# Side-chain changes in a nanobody modelled against a Phyllobacterium DUF982 protein

The nanobody covered a patch of loops and helix ends on its target, a DUF982 domain-containing protein from Phyllobacterium. This surface mixed charged side chains with small residues that left the backbone exposed.

Target sequence: MDDYRPFKIISVLRDGKSIGITSAYDAARYILEQWPEDAVGPKLETAKIILLKSLAHECSAAVARVAFVEGAKEAGIYIETSLRPPPTAKHGQRLGKRKPARRA

Starting nanobody (VHH): DVQLVESGGGVVQPGGSLRLSCVASGYSVSKLPVGWYRQAPGKEREKVAHIGVDGSTMYADSAKGRFTISRDESKNTVYLQMNSLRPEDTAAYYCRAFNGRTGKGYWGQGTLVTVSS

Computed backbone of the complex, before any changes:
Amino acid sequence: MDDYRPFKIISVLRDGKSIGITSAYDAARYILEQWPEDAVGPKLETAKIILLKSLAHECSAAVARVAFVEGAKEAGIYIETSLRPPPTAKHGQRLGKRKPARRA
Amino acid sequence: DVQLVESGGGVVQPGGSLRLSCVASGYSVSKLPVGWYRQAPGKEREKVAHIGVDGSTMYADSAKGRFTISRDESKNTVYLQMNSLRPEDTAAYYCRAFNGRTGKGYWGQGTLVTVSS
């Protein structure tokens, strides 16, 4: 069992860069450690609750993912994912960072 | 950079109403989460209202049912409508916006609200 509760990647802006979030655990940790205090609103407060429920196996990782996306949209840091494949990043030249996906 | 200018403060009697304005420049207010904060003499600053980029709102318990935050994109302005004012609402009121692309927060200069008989 994967206690992290993985879900489809979410990209958020931090300091002009894209940060990828791939699990309920990583989302909760990001909120605790990295989330700007100025950007806390009701959707993020809901996301905190739902993420904790997902980590306790009281709801799905997909439900938690939706809640986190809504919090990120509320904060203005959500990066929309294109339906077209993004340009390929050369992962062997990067220390674990993913290239941001951008929409026009 | 984002610049914020508050206005609309003044002196009112208990039970009265005021509408505060926070005019933003340098960036669209529709892309910024914005909060209203206040600081009364001898007290710590507190957030009283918040509006997210998606239009969602949140209020401190002390403001619920009396204060309404809203946004007018055509005027690039965020409002705080304050009704049923009480003497304990006396404070300097500030707006603060967060720019998610730069990671920077911005304060306005503040506007004074005094509620007294």

All structures and changes in binding described here were predicted, and none was measured. Residues were numbered sequentially along each chain, without an antibody numbering scheme. Each step altered the binder and was compared with the working design, the best one up to that point.

## 1. G52A

Given G52A, the variant was expected to fall far short of the starting design in binding the target. Binder G52, in CDR2, had only grazed target E74, and with alanine no reliable complex was modelled. Glycine fits tight spaces and permits unusual backbone angles, and either property may have been needed here. The change was dropped.

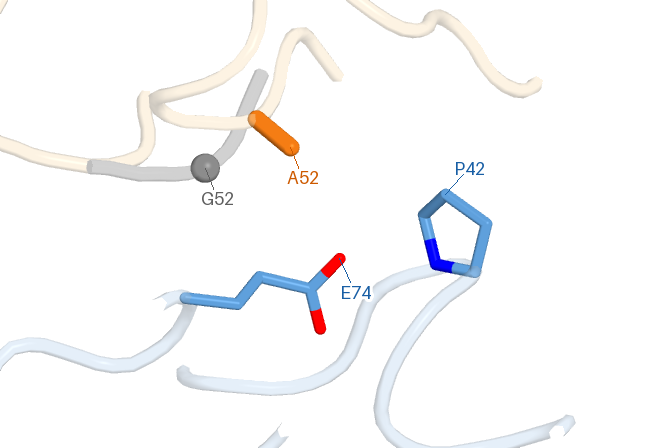
G52A near target P42 and E74, with the old side chain in gray, the new one in orange and target residues in blue. Throughout, dashed lines are the polar contacts of just the one model drawn; the text counts only contacts that most of the models share.

## 2. R96K+G103T

Following R96K+G103T, the binder was predicted to bind much more weakly. In CDR3, R96 had rested against target D38 and formed a salt bridge with it, while G103 had brushed target D15. The variant could not be placed with confidence. Lysine keeps the charge but lacks arginine's broad hydrogen-bonding group, although the added threonine could equally have been responsible. Neither was kept.

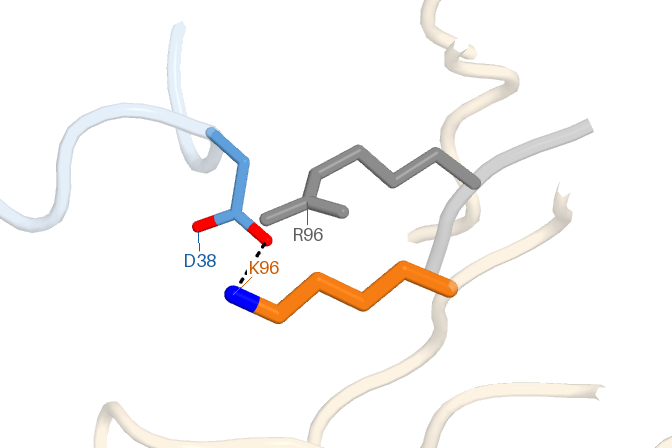
R96K beside target D38.

## 3. H50I

The H50I variant was predicted to show far weaker binding than the working design. The CDR2 histidine had lain against target V40 and G41, and its replacement left no dependable pose. A branched aliphatic side chain may have suited this stretch of exposed backbone less well than a flat ring. Histidine stayed.

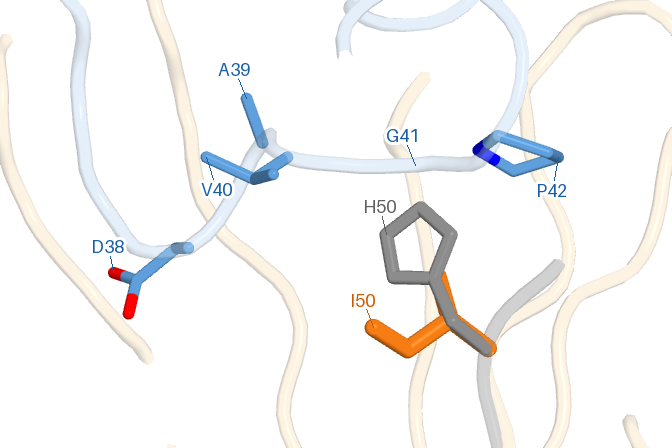
H50I, overlaid on the earlier pose, with target D38 through P42.

## 4. T102K

When introduced into this binder, T102K impaired predicted binding. T102, in CDR3, had made only glancing contact with target D15. Lysine might have paired with that acid, but the modelled complex became uncertain, and so slight an original contact did not explain the loss. The change was discarded.

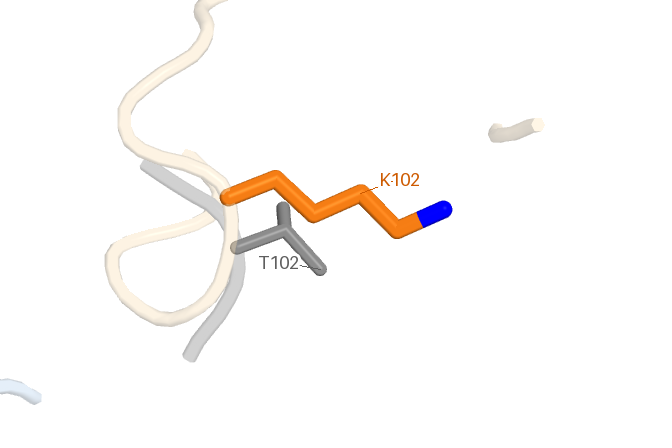
T102K, with no target residue near enough to be drawn.

## 5. V53Y

Given V53Y, the variant was expected to bind far less well than the working design. V53, in CDR2, had nestled against target E74 and G76, with a hydrogen bond between its backbone and that of E74. No convincing pose emerged with tyrosine, whose ring was perhaps too large where the two main chains ran so close. Valine was retained.

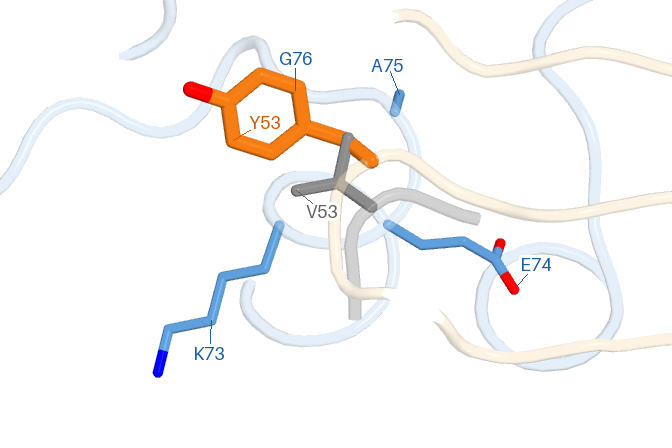
V53Y beside target K73, E74, A75 and G76.

## 6. T57Q+R101W

Following T57Q+R101W, computed binding was much weaker. T57, in CDR2, had skimmed target P42, and R101, in CDR3, had leaned on target L13. The variant's position on the target was unresolved. Tryptophan could in principle cover a leucine, but it is rigid and lacks arginine's charge. Its effect could not be separated from that of glutamine, and both were dropped.

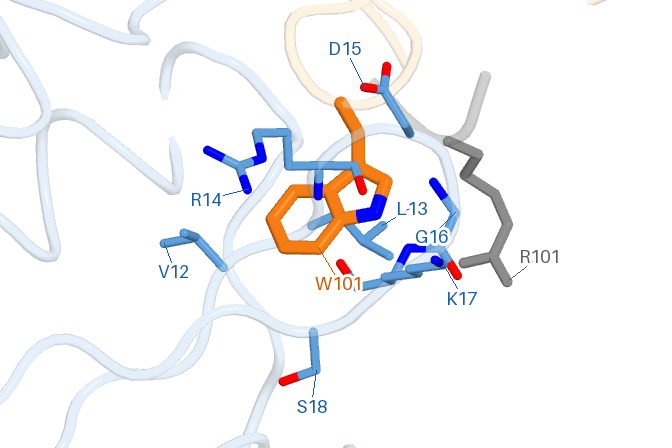
R101W, overlaid on the earlier pose, with target V12 through S18.

## 7. G100T

The G100T variant was expected to show weaker binding than the working design. G100, in CDR3, had sat in light contact with target L13, G76 and I77. With threonine the model gave no trustworthy arrangement, possibly because a branched side chain crowded this spot or restricted the loop's turn. Glycine remained.

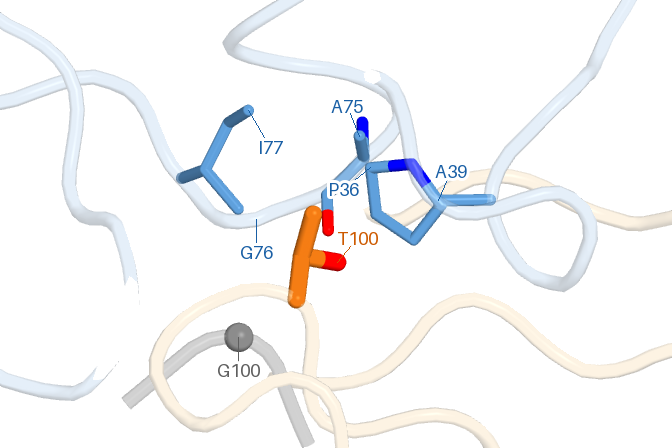
G100T, overlaid on the earlier pose, with target P36, A39, A75, G76 and I77.

## 8. R96K+G100R

When introduced together, R96K+G100R severely impaired predicted binding. The pair altered the salt-bridge partner of target D38 and put a long side chain where glycine had approached target L13, G76 and I77. No reliable pose was found. Both positions had figured in earlier losses, so either change could have contributed, and neither was carried forward.

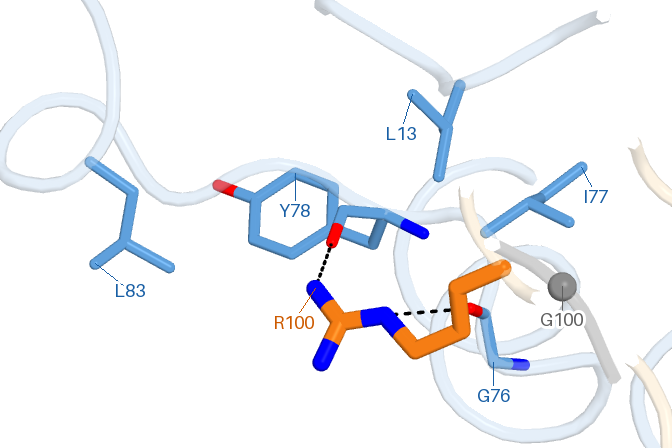
G100R among target L13, G76, I77, Y78 and L83.

## 9. D54L+G105A

Given D54L+G105A, the variant was expected to fall short of the working design. D54, in CDR2, had formed a salt bridge with target K43, but it also lay against target E74 and near E70, both of like charge. G105, in CDR3, had grazed target D38. Leucine removed attraction and repulsion together, and without a well-defined pose the loss could not be assigned to either change. The pair was set aside.

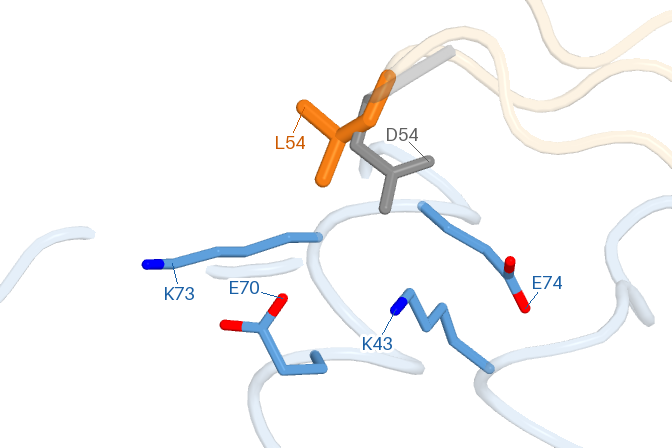
D54L with target K43, E70, K73 and E74.

## 10. V53F

Following V53F, the binder was predicted to bind far more weakly. Valine's close fit against target E74 and G76 again gave way to an uncertain complex. Because phenylalanine lacks tyrosine's hydroxyl, the two results together pointed to the bulk or shape of the ring. The working design was unchanged.

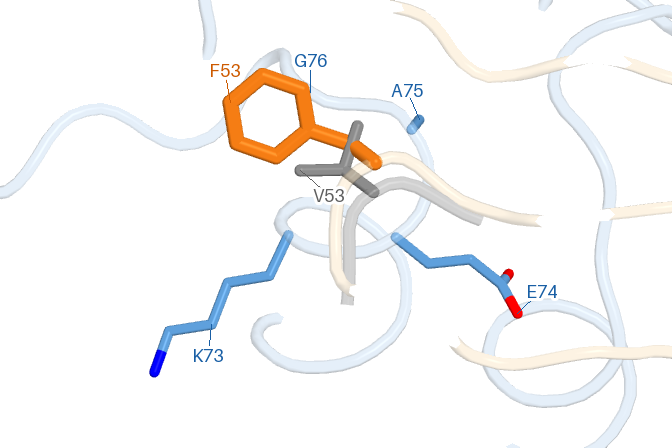
V53F beside target K73, E74, A75 and G76.

## 11. H50F

The H50F variant was predicted to show stronger binding than the working design. Phenylalanine kept histidine's contacts with target V40 and G41 and extended them to A39, P42 and E74. A larger, nonpolar ring can lie flat over peptide groups and against proline. Since isoleucine had fared poorly here, shape probably mattered as well as hydrophobicity. H50F entered the working design.

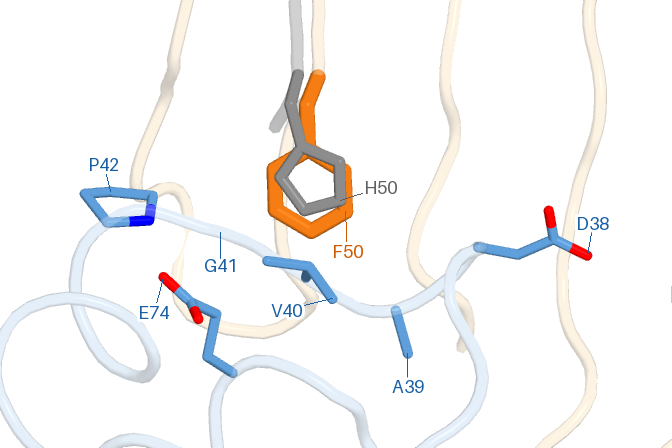
H50F with target D38 through P42 and E74.

## 12. T102H

When introduced into the updated binder, T102H sharply impaired predicted binding. Threonine had still been only at the fringe of target D15, yet histidine left the complex poorly defined. As with lysine, the contacts offered no explanation, though threonine may have helped shape CDR3. It was kept.

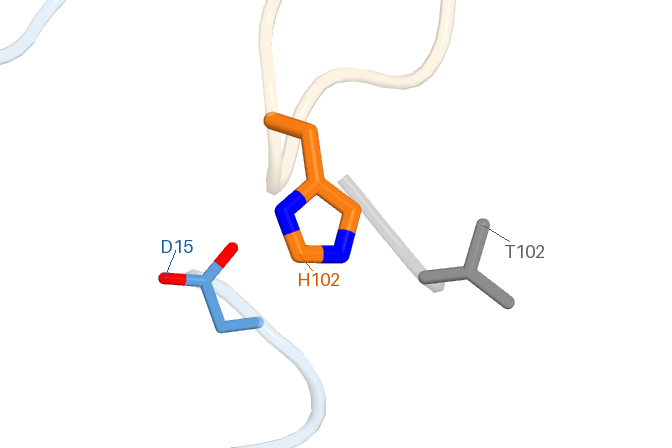
T102H, overlaid on the earlier pose, near target D15.

## 13. G105A

Given G105A, the variant was expected to surpass the working design in binding the target. G105 now had no persistent target contact, and alanine just reached target D38. That touch seemed too light to explain the gain, which may instead have reflected a steadier CDR3. The loss in step 9 could thus have come from D54L or from the absence of F50. G105A was carried forward.

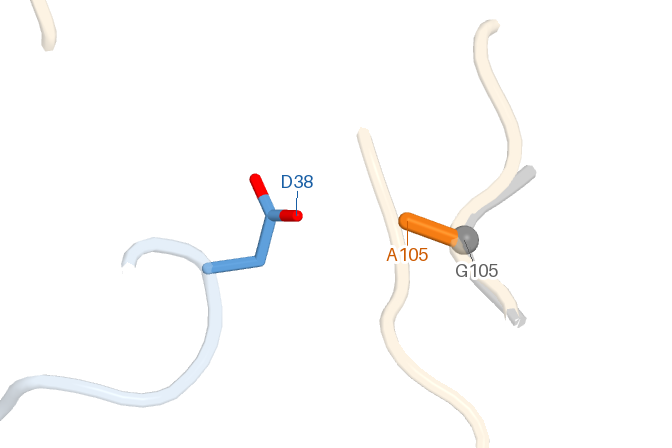
G105A near target D38.

## 14. P33A+D54I

Following P33A+D54I, the binder was predicted to bind more strongly. In CDR1, proline's contact with target A75 gave way to alanine's faint contacts with target D38 and E74. I54 lost the salt bridge to target K43 but also the like-charge pairing with E70 and E74, and it settled against K43, K73 and E74. Their side chains have hydrocarbon stems that plausibly suited isoleucine.

Farther off, binder R101 exchanged a main-chain hydrogen bond with target G16 for contact with L13 and hydrogen bonds to the backbone of G76 and Y78. Neither change was tested alone, so the gain belonged to the pair, and both joined the working design.

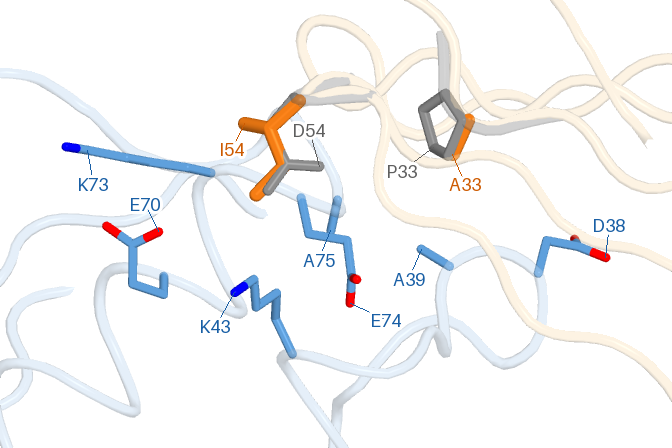
P33A+D54I with target D38, A39, K43, E70, K73, E74 and A75.

## 15. S56D+R101Y

The S56D+R101Y variant was expected to show weaker binding than the working design. S56, in CDR2, had touched target P42 and hydrogen-bonded to E74. Aspartate stayed against P42 but replaced that bond with a like charge beside E74. Tyrosine lost R101's hydrogen bonds to the backbone of target G76, I77 and Y78, and only brushed L13, G16 and G76. Either loss could have mattered, and both changes were dropped.

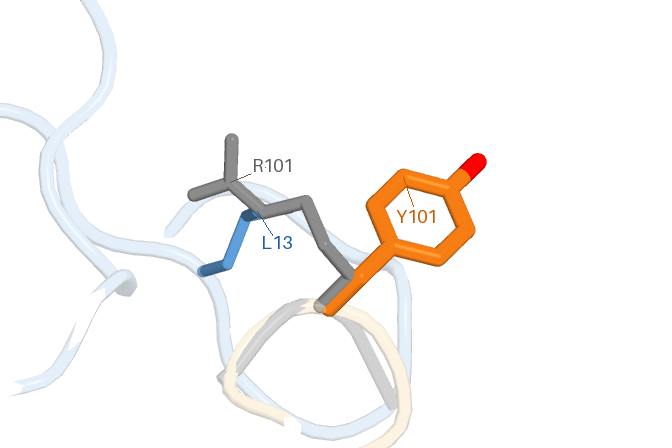
R101Y near target L13, with the old binder superposed on the variant.

## 16. G100T

When introduced into this later binder, G100T greatly impaired predicted binding. Glycine had lightly touched target L13, A75, G76 and I77, and threonine once more gave no credible pose. A loss in both backgrounds strengthened the inference that this position needed glycine's small size or flexibility. Glycine stayed.

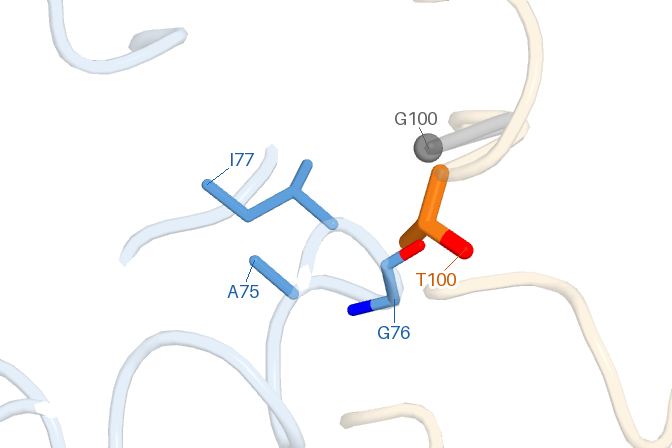
G100T, overlaid on the earlier pose, with target A75, G76 and I77.

## 17. F98L

Given F98L, the variant was expected to fall far below the working design in binding. The CDR3 phenylalanine had been seated against target P36, D38, A39 and I77, whereas leucine held no lasting contact. The pose shifted, breaking the hydrogen bonds from binder K47 and R101 to the backbone of target V40 and G76, respectively. Binder V53 also lost its packing against target E74. The ring apparently anchored the wider interface, and it was retained.

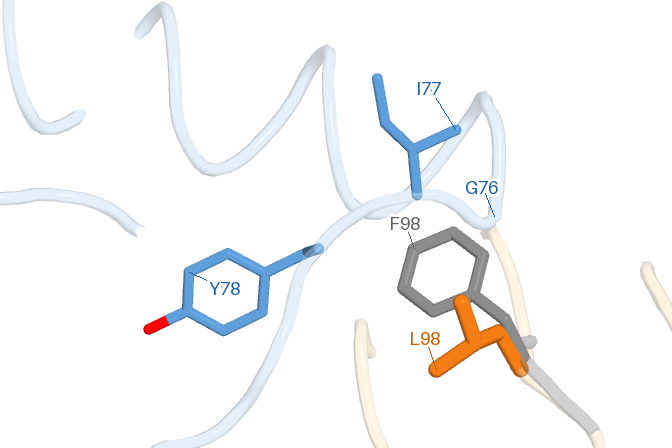
F98L with target G76, I77 and Y78, the old binder superposed on the variant.

## 18. S56T

Following S56T, the binder was predicted to bind about as strongly as before. Threonine preserved the hydrogen bond to target E74 and the contact with P42, and it also reached K43. Elsewhere, binder R101 lost its hydrogen bonds to the backbone of target G76 and Y78, which may have offset the added contact. With no clear advantage to threonine, serine remained.

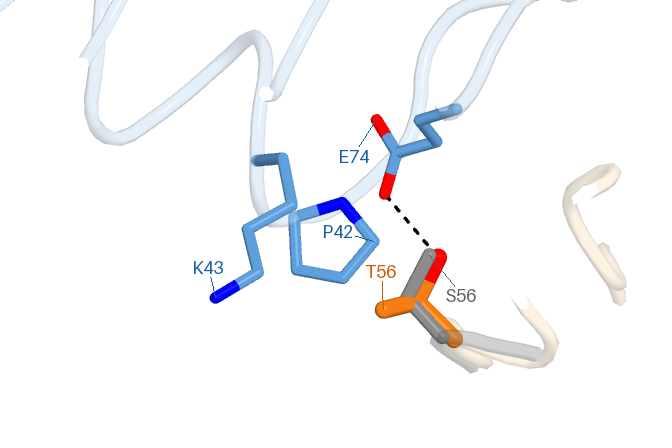
S56T with target P42, K43 and E74.

## 19. V53G

The V53G variant was predicted to show much weaker binding than the working design. The main-chain hydrogen bond to target E74 survived, but valine's packing against E74 and G76 vanished, as did binder R101's bonds to the backbone of target G76 and Y78. Taken with the aromatic variants, this suggested a space that needed filling by a compact side chain. The change was discarded.

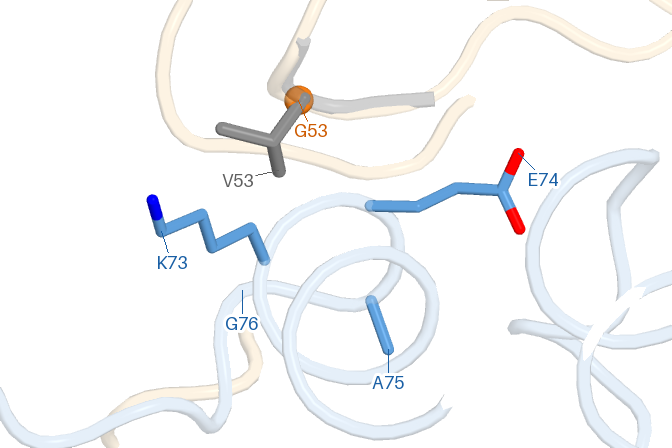
V53G beside target K73, E74, A75 and G76.

## The final design and what the target favored

The best design was the one reached in step 14, carrying P33A+H50F+D54I+G105A. Its modelled interface was confident, and it was predicted to bind far better than the starting nanobody.

Final sequence: DVQLVESGGGVVQPGGSLRLSCVASGYSVSKLAVGWYRQAPGKEREKVAFIGVIGSTMYADSAKGRFTISRDESKNTVYLQMNSLRPEDTAAYYCRAFNGRTGKAYWGQGTLVTVSS

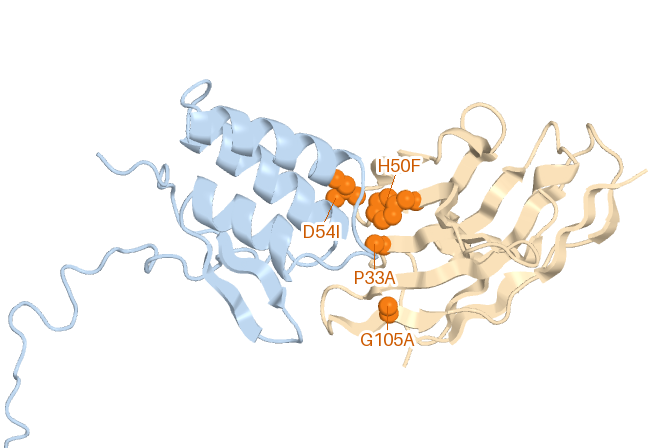
The whole final complex, with the target in pale blue, the binder in pale orange and side chains that differ from the start as orange spheres.

The predictions favored aromatic rings at binder positions 50 and 98, the first lying over target A39 through P42 and the second against P36, D38, A39 and I77. Between these target segments and the nearby helix end, CDR2 needed a close fit: glycine at 52, compact valine at 53 and a small hydroxyl side chain at 56 to bond with target E74. Isoleucine at 54, against target K43, K73 and E74, was favored together with alanine at 33. Alanine at 105 also helped in the presence of F50.

The favored design kept binder R96 paired with target D38 and R101 bonded to the target backbone from G76 to Y78, although neither arginine was replaced on its own. Binder K47, in the framework, bonded to the backbone of target V40, and M58 covered target G41 and P42, but neither was varied.

The predictions argued against aliphatic replacements for the rings at 50 and 98, aromatics or glycine at 53, added bulk at 52 or 100, and lysine or histidine in place of T102. Less directly, they also discouraged acidic side chains near target E74.